Client: Which surface of the target, the flagellar protein FliT from Bacillaceae, does this 70-residue minibinder cover?

The target sequence is: MKALEDYYQVTKETIEMLEGEEWEKNREEAIQMLDRFILKREKLQLEIKPPFTDEDETLGERCIALNLRLSELMGIKKKEIAADIKRVKQQKRHNQKYANPYDAVMTDGFYYDKRK

The starting binder is: EEEVDRAVIAELEAIIASGDEINEKLRKFSAAWEAAKGRLTQQGRFEALLLKTKLLPDREPLISSGAVSQ

The two are predicted to dock like this:
């Protein structure tokens, strides 16, 4: 079934994108790509209908495995986003407390290289 | 910002939990997503997309159809 083969390939490409350089280089672009990939999957899923051959059932099991892998990977990426937000909020409170980031670095003595 | 994220995510979760058929859930989800995504934080948009993948992969029609038919 062509639609099921295409669904498999799009899901695989989604996983590869999340594991690839795009997520690290430009997260906003990676999330926009993710939206487009998931929309493709939605449209293909509407075309996946019985009757199913033995080959379709085998490919379907592979799709389930990829879907589970994708869900796990997105859970990991969700935690990365949350951790980044927490780090930024902590950095912002430090800056507000000292009014000047350079003064905070001079008197505080940590994280100035990592904040940049 | 986080309150907007939370409200939108709750709406999306309600669509998932509804008694609608899968295709209707997908249509409602996509419409709500497109209407709200400009108001969401990056975290909120990612969480909404994660919810959409759970709706699609966890309810794969090929496997669900086979299991239900038995």

Consultant: It covers a mostly helical surface, where the target's hydrophobic Ile31, Leu34, Ile38 and Met74 lie beside its acidic Glu28, Asp35 and Glu42. The binder's second and third helices make most of the contacts. All structures and binding effects described here are computed predictions, not experimental measurements.

Client: Taking the best design so far as the parent sequence each time, what do L26A, L56S, L62I and S65I do together?

Consultant: That design ranks far worse, with no reliable bound arrangement. In the parent sequence, Leu26 rests against target Glu42 and Leu56 against target Arg41, while positions 62 and 65 have little or no contact. Shortening those leucines may remove useful packing, but the four effects cannot be separated.

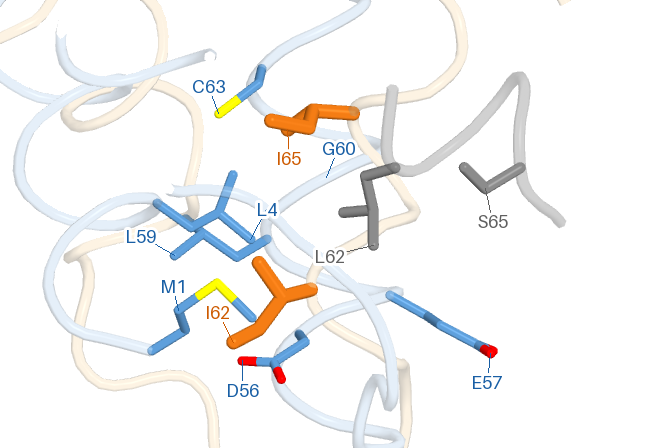
L62I and S65I are overlaid on the parent's pose, with old side chains gray, new ones orange and target residues, including Leu4, Glu57 and Gly60, blue. Dashes in these pictures mark polar contacts in a single prediction; the text goes by what most predictions agree on, which may be fewer bonds.

Client: What about L49K?

Consultant: Predicted affinity decreases sharply. Binder Leu49 sits against target Leu34, Asp35 and Ile38, whereas the lysine version cannot be placed with confidence. Burying a charge in this largely hydrophobic patch probably costs more than the nearby aspartate repays.

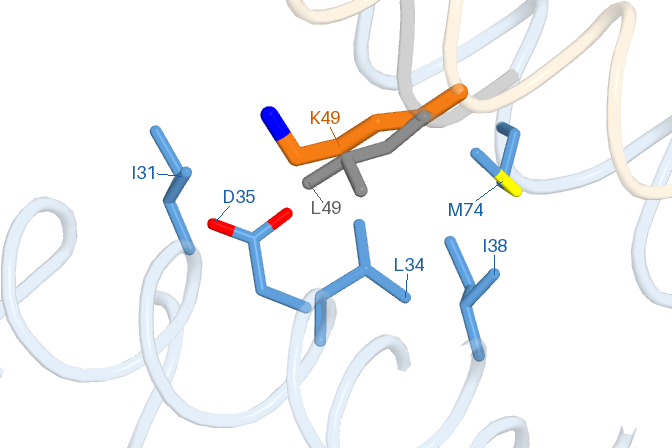
L49K is shown with target Leu34, Asp35 and Ile38.

Client: How does Q42G fare?

Consultant: It ranks far lower. Binder Gln42 lies against target Arg27 and Ile31, and with glycine the docking becomes uncertain. Glycine removes the side chain and may also loosen the third helix.

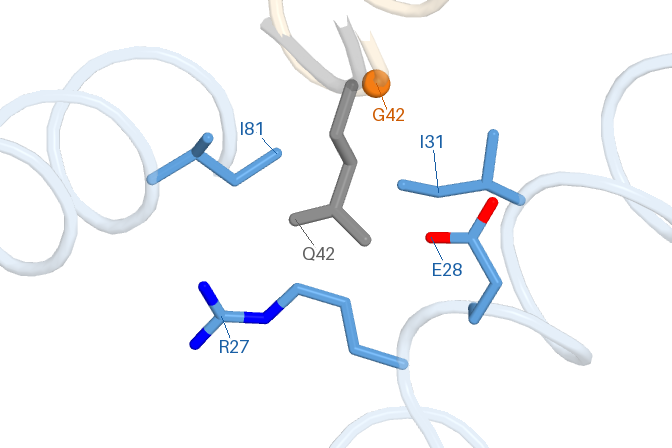
Q42G appears beside target Arg27, Glu28 and Ile31.

Client: And L26F, R27Q, R45N and K52A in combination?

Consultant: They rank far worse and yield no dependable complex. The parent's Arg45 and Lys52 form salt bridges with target Glu28 and Glu42 respectively. Its Leu26 also meets that Glu42, which its Arg27 only grazes. Losing both bridges is a plausible cause, though this design isolates neither.

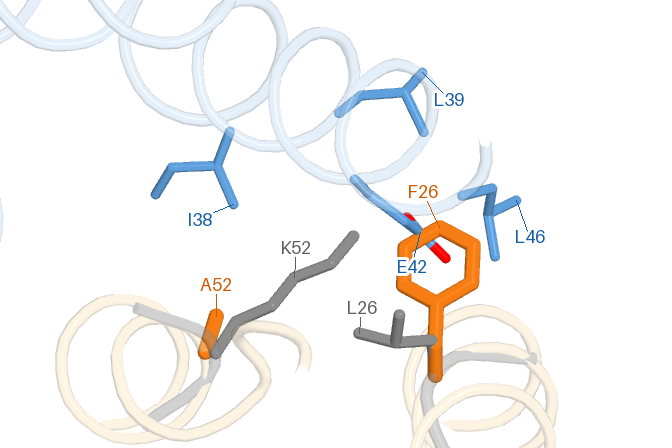
L26F and K52A are overlaid on the parent's pose near target Ile38, Glu42 and Leu46.

Client: What happens with W33L?

Consultant: Predicted affinity decreases greatly. Binder Trp33 both presses against target Asp35 and hydrogen-bonds to it, while the leucine design has no convincing placement. Leucine is smaller and lacks a side-chain donor, so either loss could matter.

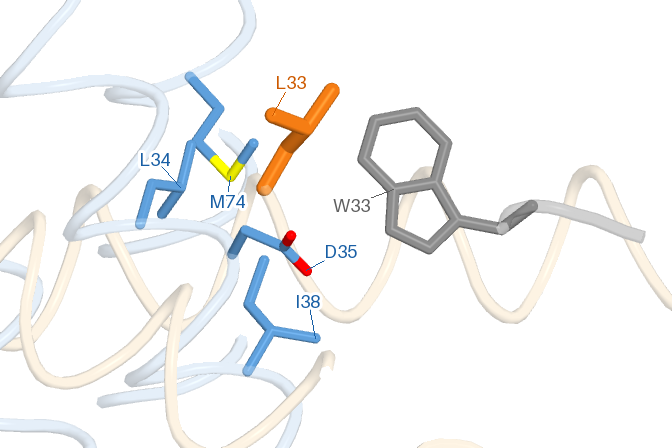
W33L is overlaid on the parent's pose beside target Leu34, Asp35 and Ile38.

Client: What does R45N do alone?

Consultant: The design ranks far lower. Binder Arg45 pairs with target Glu28, and with asparagine the binding mode is unresolved. A short, neutral side chain presumably cannot stand in for that salt bridge.

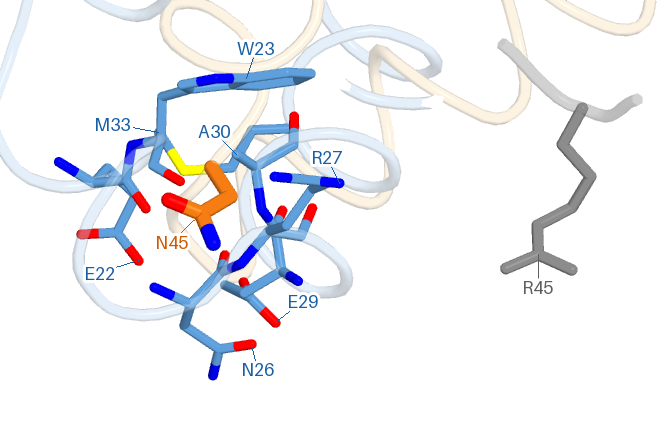
R45N is overlaid on the parent's pose, with target Trp23, Arg27 and Glu29 among the residues drawn.

Client: How about L62E?

Consultant: It ranks worse. In the binder's loop, Leu62 brushes target Ile48, Phe52 and Gly60, while glutamate brushes only Phe52. Binder Leu56 and Arg59 gain contacts with target Gln45, but binder Asn23 leaves target Leu46, and binder Ser30 loses its hydrogen bond to target Glu42. A charge may suit this nonpolar patch poorly, although such light contacts make that uncertain.

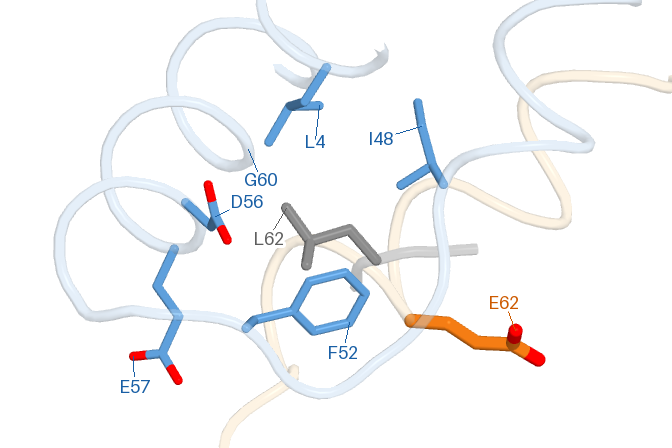
L62E is shown near target Ile48, Phe52 and Gly60.

Client: What comes of K37V, L50E, P61L and L62I?

Consultant: This design ranks lower, and its position on the target is uncertain. It removes binder Lys37's salt bridge to target Asp35 and puts a charge where binder Leu50 meets target Met74. Either could hurt. The parent's Pro61 and Leu62 hardly engage the target, but no single replacement can be blamed.

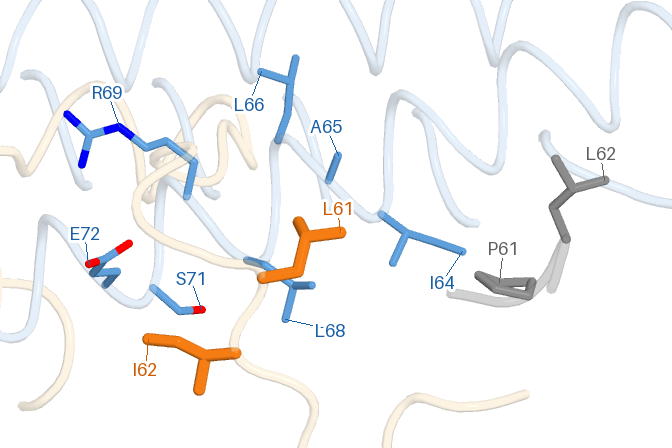
P61L and L62I are overlaid on the parent's pose, with target Ile64, Leu68 and Ser71 among the residues drawn.

Client: And W33H?

Consultant: It ranks far worse, with no trustworthy pose. Histidine can donate a hydrogen bond, yet like leucine it fails to substitute for binder Trp33 at target Asp35. This suggests that tryptophan's size and reach matter.

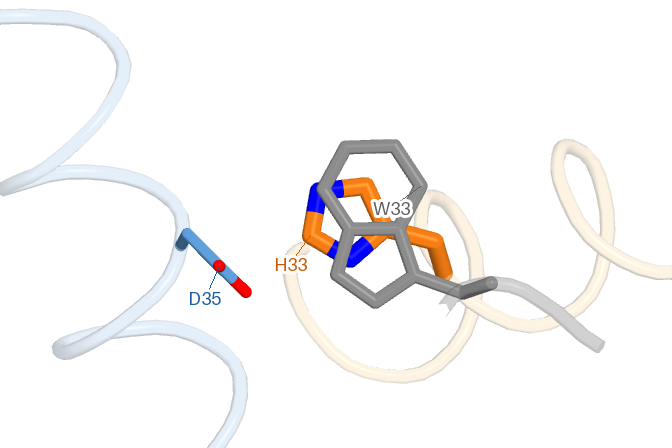
W33H is overlaid on the parent's pose next to target Asp35.

Client: What does K52A do by itself?

Consultant: Predicted affinity decreases steeply, so the starting binder remains the parent sequence. Its Lys52 lies along target Ile38 and forms a salt bridge with target Glu42. The alanine design finds no clear placement, probably because it lacks both the long hydrocarbon stem and the charged tip.

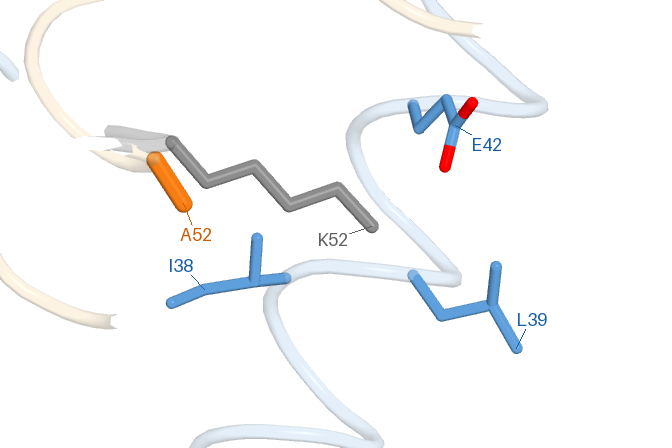
K52A is overlaid on the parent's pose near target Ile38, Leu39 and Glu42.

Client: How do L26V, F46V, E60F and S64R fare together?

Consultant: They rank far better, and all four enter the parent sequence. In the binder's loop, Glu60 has no steady contact, but Phe60 nestles among target Leu4, Tyr7, Gln45, Ile48, Gly60, Cys63 and Ile64. Binder Val46 keeps target Ile31 and Lys78 from Phe46's broader footprint, which includes Trp23, Leu34 and Met74. Binder Val26 still meets target Glu42, and position 64 stays unengaged.

Elsewhere, binder Gln42 gains a hydrogen bond to target Arg27, while binder Glu47 loses its salt bridge to target Lys78. An aromatic ring filling a mostly hydrophobic pocket is an appealing explanation, but the credit belongs to the group.

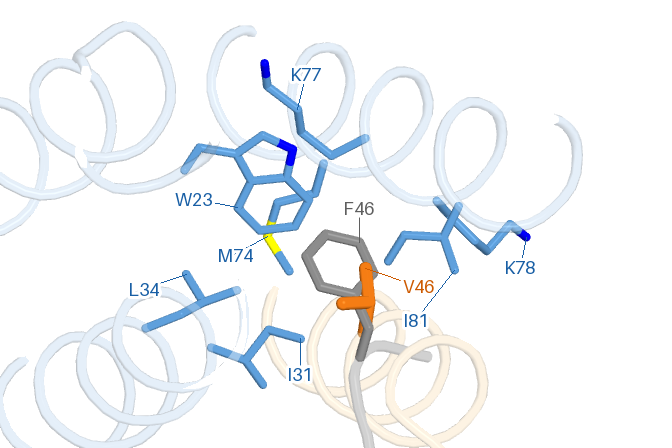
F46V is shown among target Trp23, Ile31, Met74, Lys78 and Ile81.

Client: What about E1S?

Consultant: It ranks higher and is carried forward. Neither glutamate nor serine at the binder's first position touches the target consistently, so the contacts do not explain this.

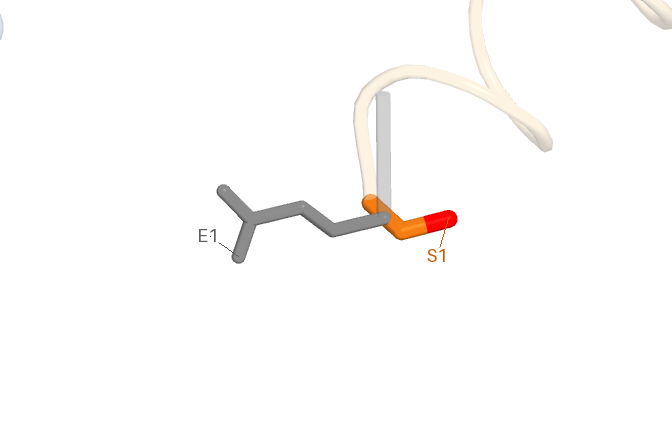
E1S is shown with no target residue close enough to draw.

Client: What is the effect of P57N?

Consultant: Predicted affinity increases, making this the parent sequence. Binder Pro57, late in the third helix, only skims target Gln45. Asn57 instead rests on target Asn67 and hydrogen-bonds to its backbone. Binder Thr53 also gains contact with target Ser71, and binder Arg59 with target Leu46. The new hydrogen bond may help, as may relieving the helix of a proline.

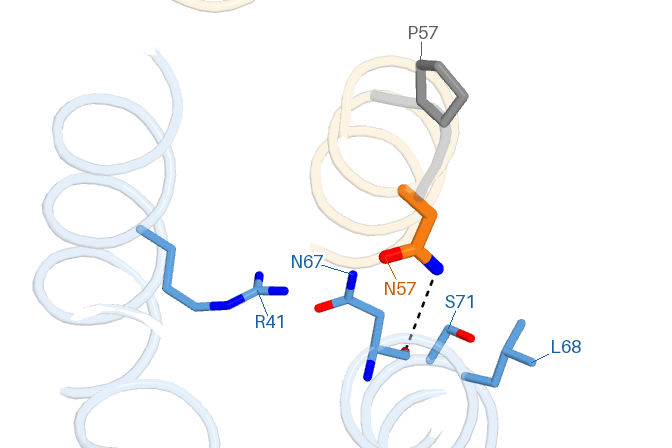
P57N is shown with the old binder laid onto the new pose, near target Arg41, Asn67 and Ser71.

Client: And L56K?

Consultant: That ranks far lower. Binder Leu56 lies against target Glu42 and Gln45. Lysine keeps the Glu42 contact and a backbone hydrogen bond to Gln45, but loses the packing against Gln45. Despite new hydrogen bonds from binder Asn57 and Arg59, binder Val26 and Ser30 lose target Glu42, and binder Thr53 loses target Ser71. Leucine's nonpolar bulk seems to seat the helices better, even beside an acid.

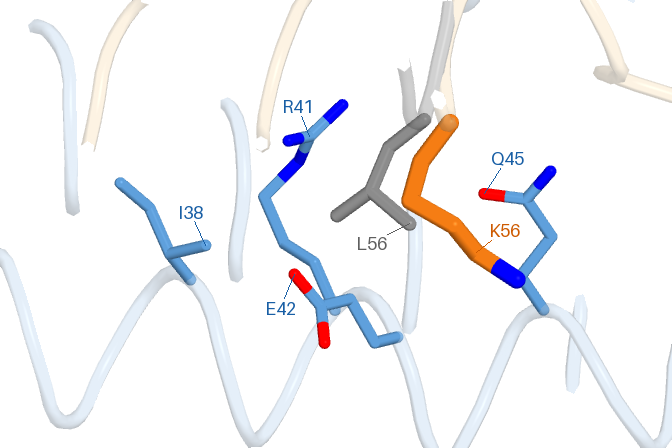
L56K appears with target Arg41, Glu42 and Gln45.

Client: What do Q43W, L50Y, N57T and L62E do?

Consultant: The design ranks about the same, so the parent sequence stays. Binder Trp43 adds target Ala82 to glutamine's contacts with Ile81 and Ile85. Binder Tyr50 keeps target Met74 and trades Ser71 for Gly75 and Lys78. Binder Thr57 still touches target Asn67 but hydrogen-bonds to Ser71 instead. Binder Glu62 gives up the contacts that Leu62 now makes with target Leu4, Phe52 and Gly60. Gains and losses may cancel.

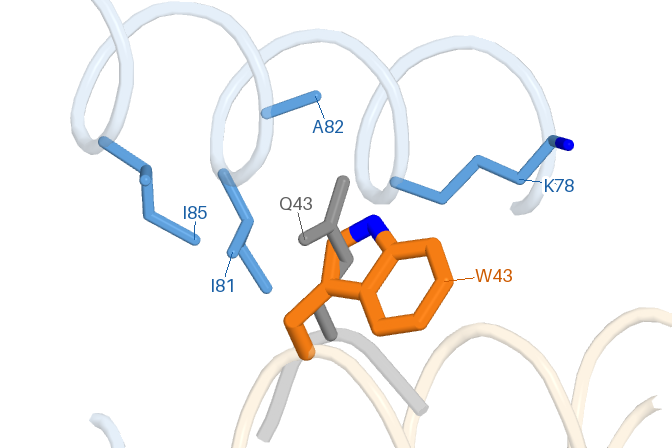
Q43W is shown beside target Ile81, Ala82 and Ile85.

Client: How does L49F fare?

Consultant: Predicted affinity is essentially unchanged, and leucine is kept. Binder Phe49 retains target Leu34, Asp35 and Ile38 and also reaches Ile31 and Met74. Set beside the lysine result, this suggests that hydrophobic character matters more here than added bulk.

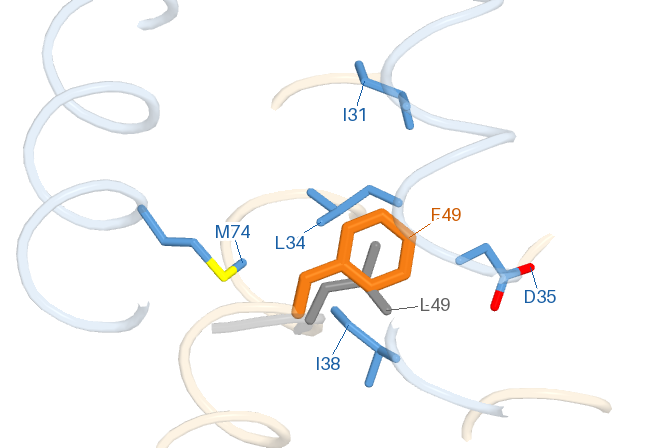
L49F is shown among target Ile31, Leu34, Ile38 and Met74.

Client: Which design is best overall?

Consultant: The one carrying E1S, L26V, F46V, P57N, E60F and S64R. It ranks far better than the start, and its interface is confidently predicted.

Its sequence is: SEEVDRAVIAELEAIIASGDEINEKVRKFSAAWEAAKGRLTQQGRVEALLLKTKLLNDRFPLIRSGAVSQ

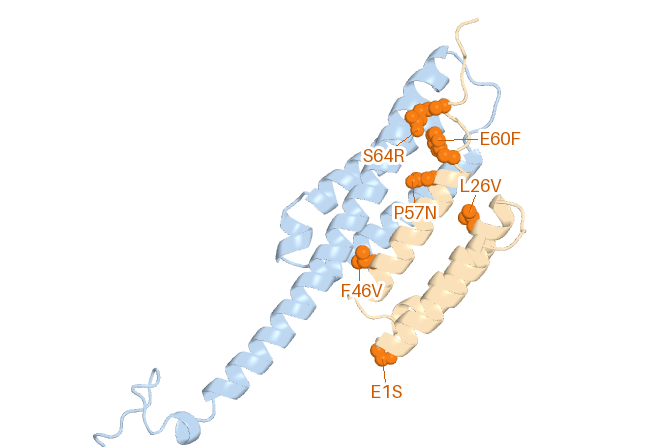
The whole final complex shows the target in pale blue, the binder in pale orange and the side chains that differ from the start as orange spheres.

Client: So what does this target want from a binder?

Consultant: The predictions favor a hydrophobic center with long polar partners for the target's acids: binder Arg45 for target Glu28, Lys52 for Glu42, and Trp33's large hydrogen-bonding ring for Asp35. On the binder's third helix, they favor leucine or phenylalanine at 49, leucine at 56, glutamine over glycine at 42, and asparagine over proline at 57. Binder Phe60 appears to anchor the loop near target Leu4 and Tyr7, though its support comes from a combined design.

The predictions disfavor lysine at binder positions 49 and 56, shorter side chains at 33, 42, 45 and 52, and, less firmly, glutamate at 62. Larger side chains that merely add contacts need not increase predicted affinity.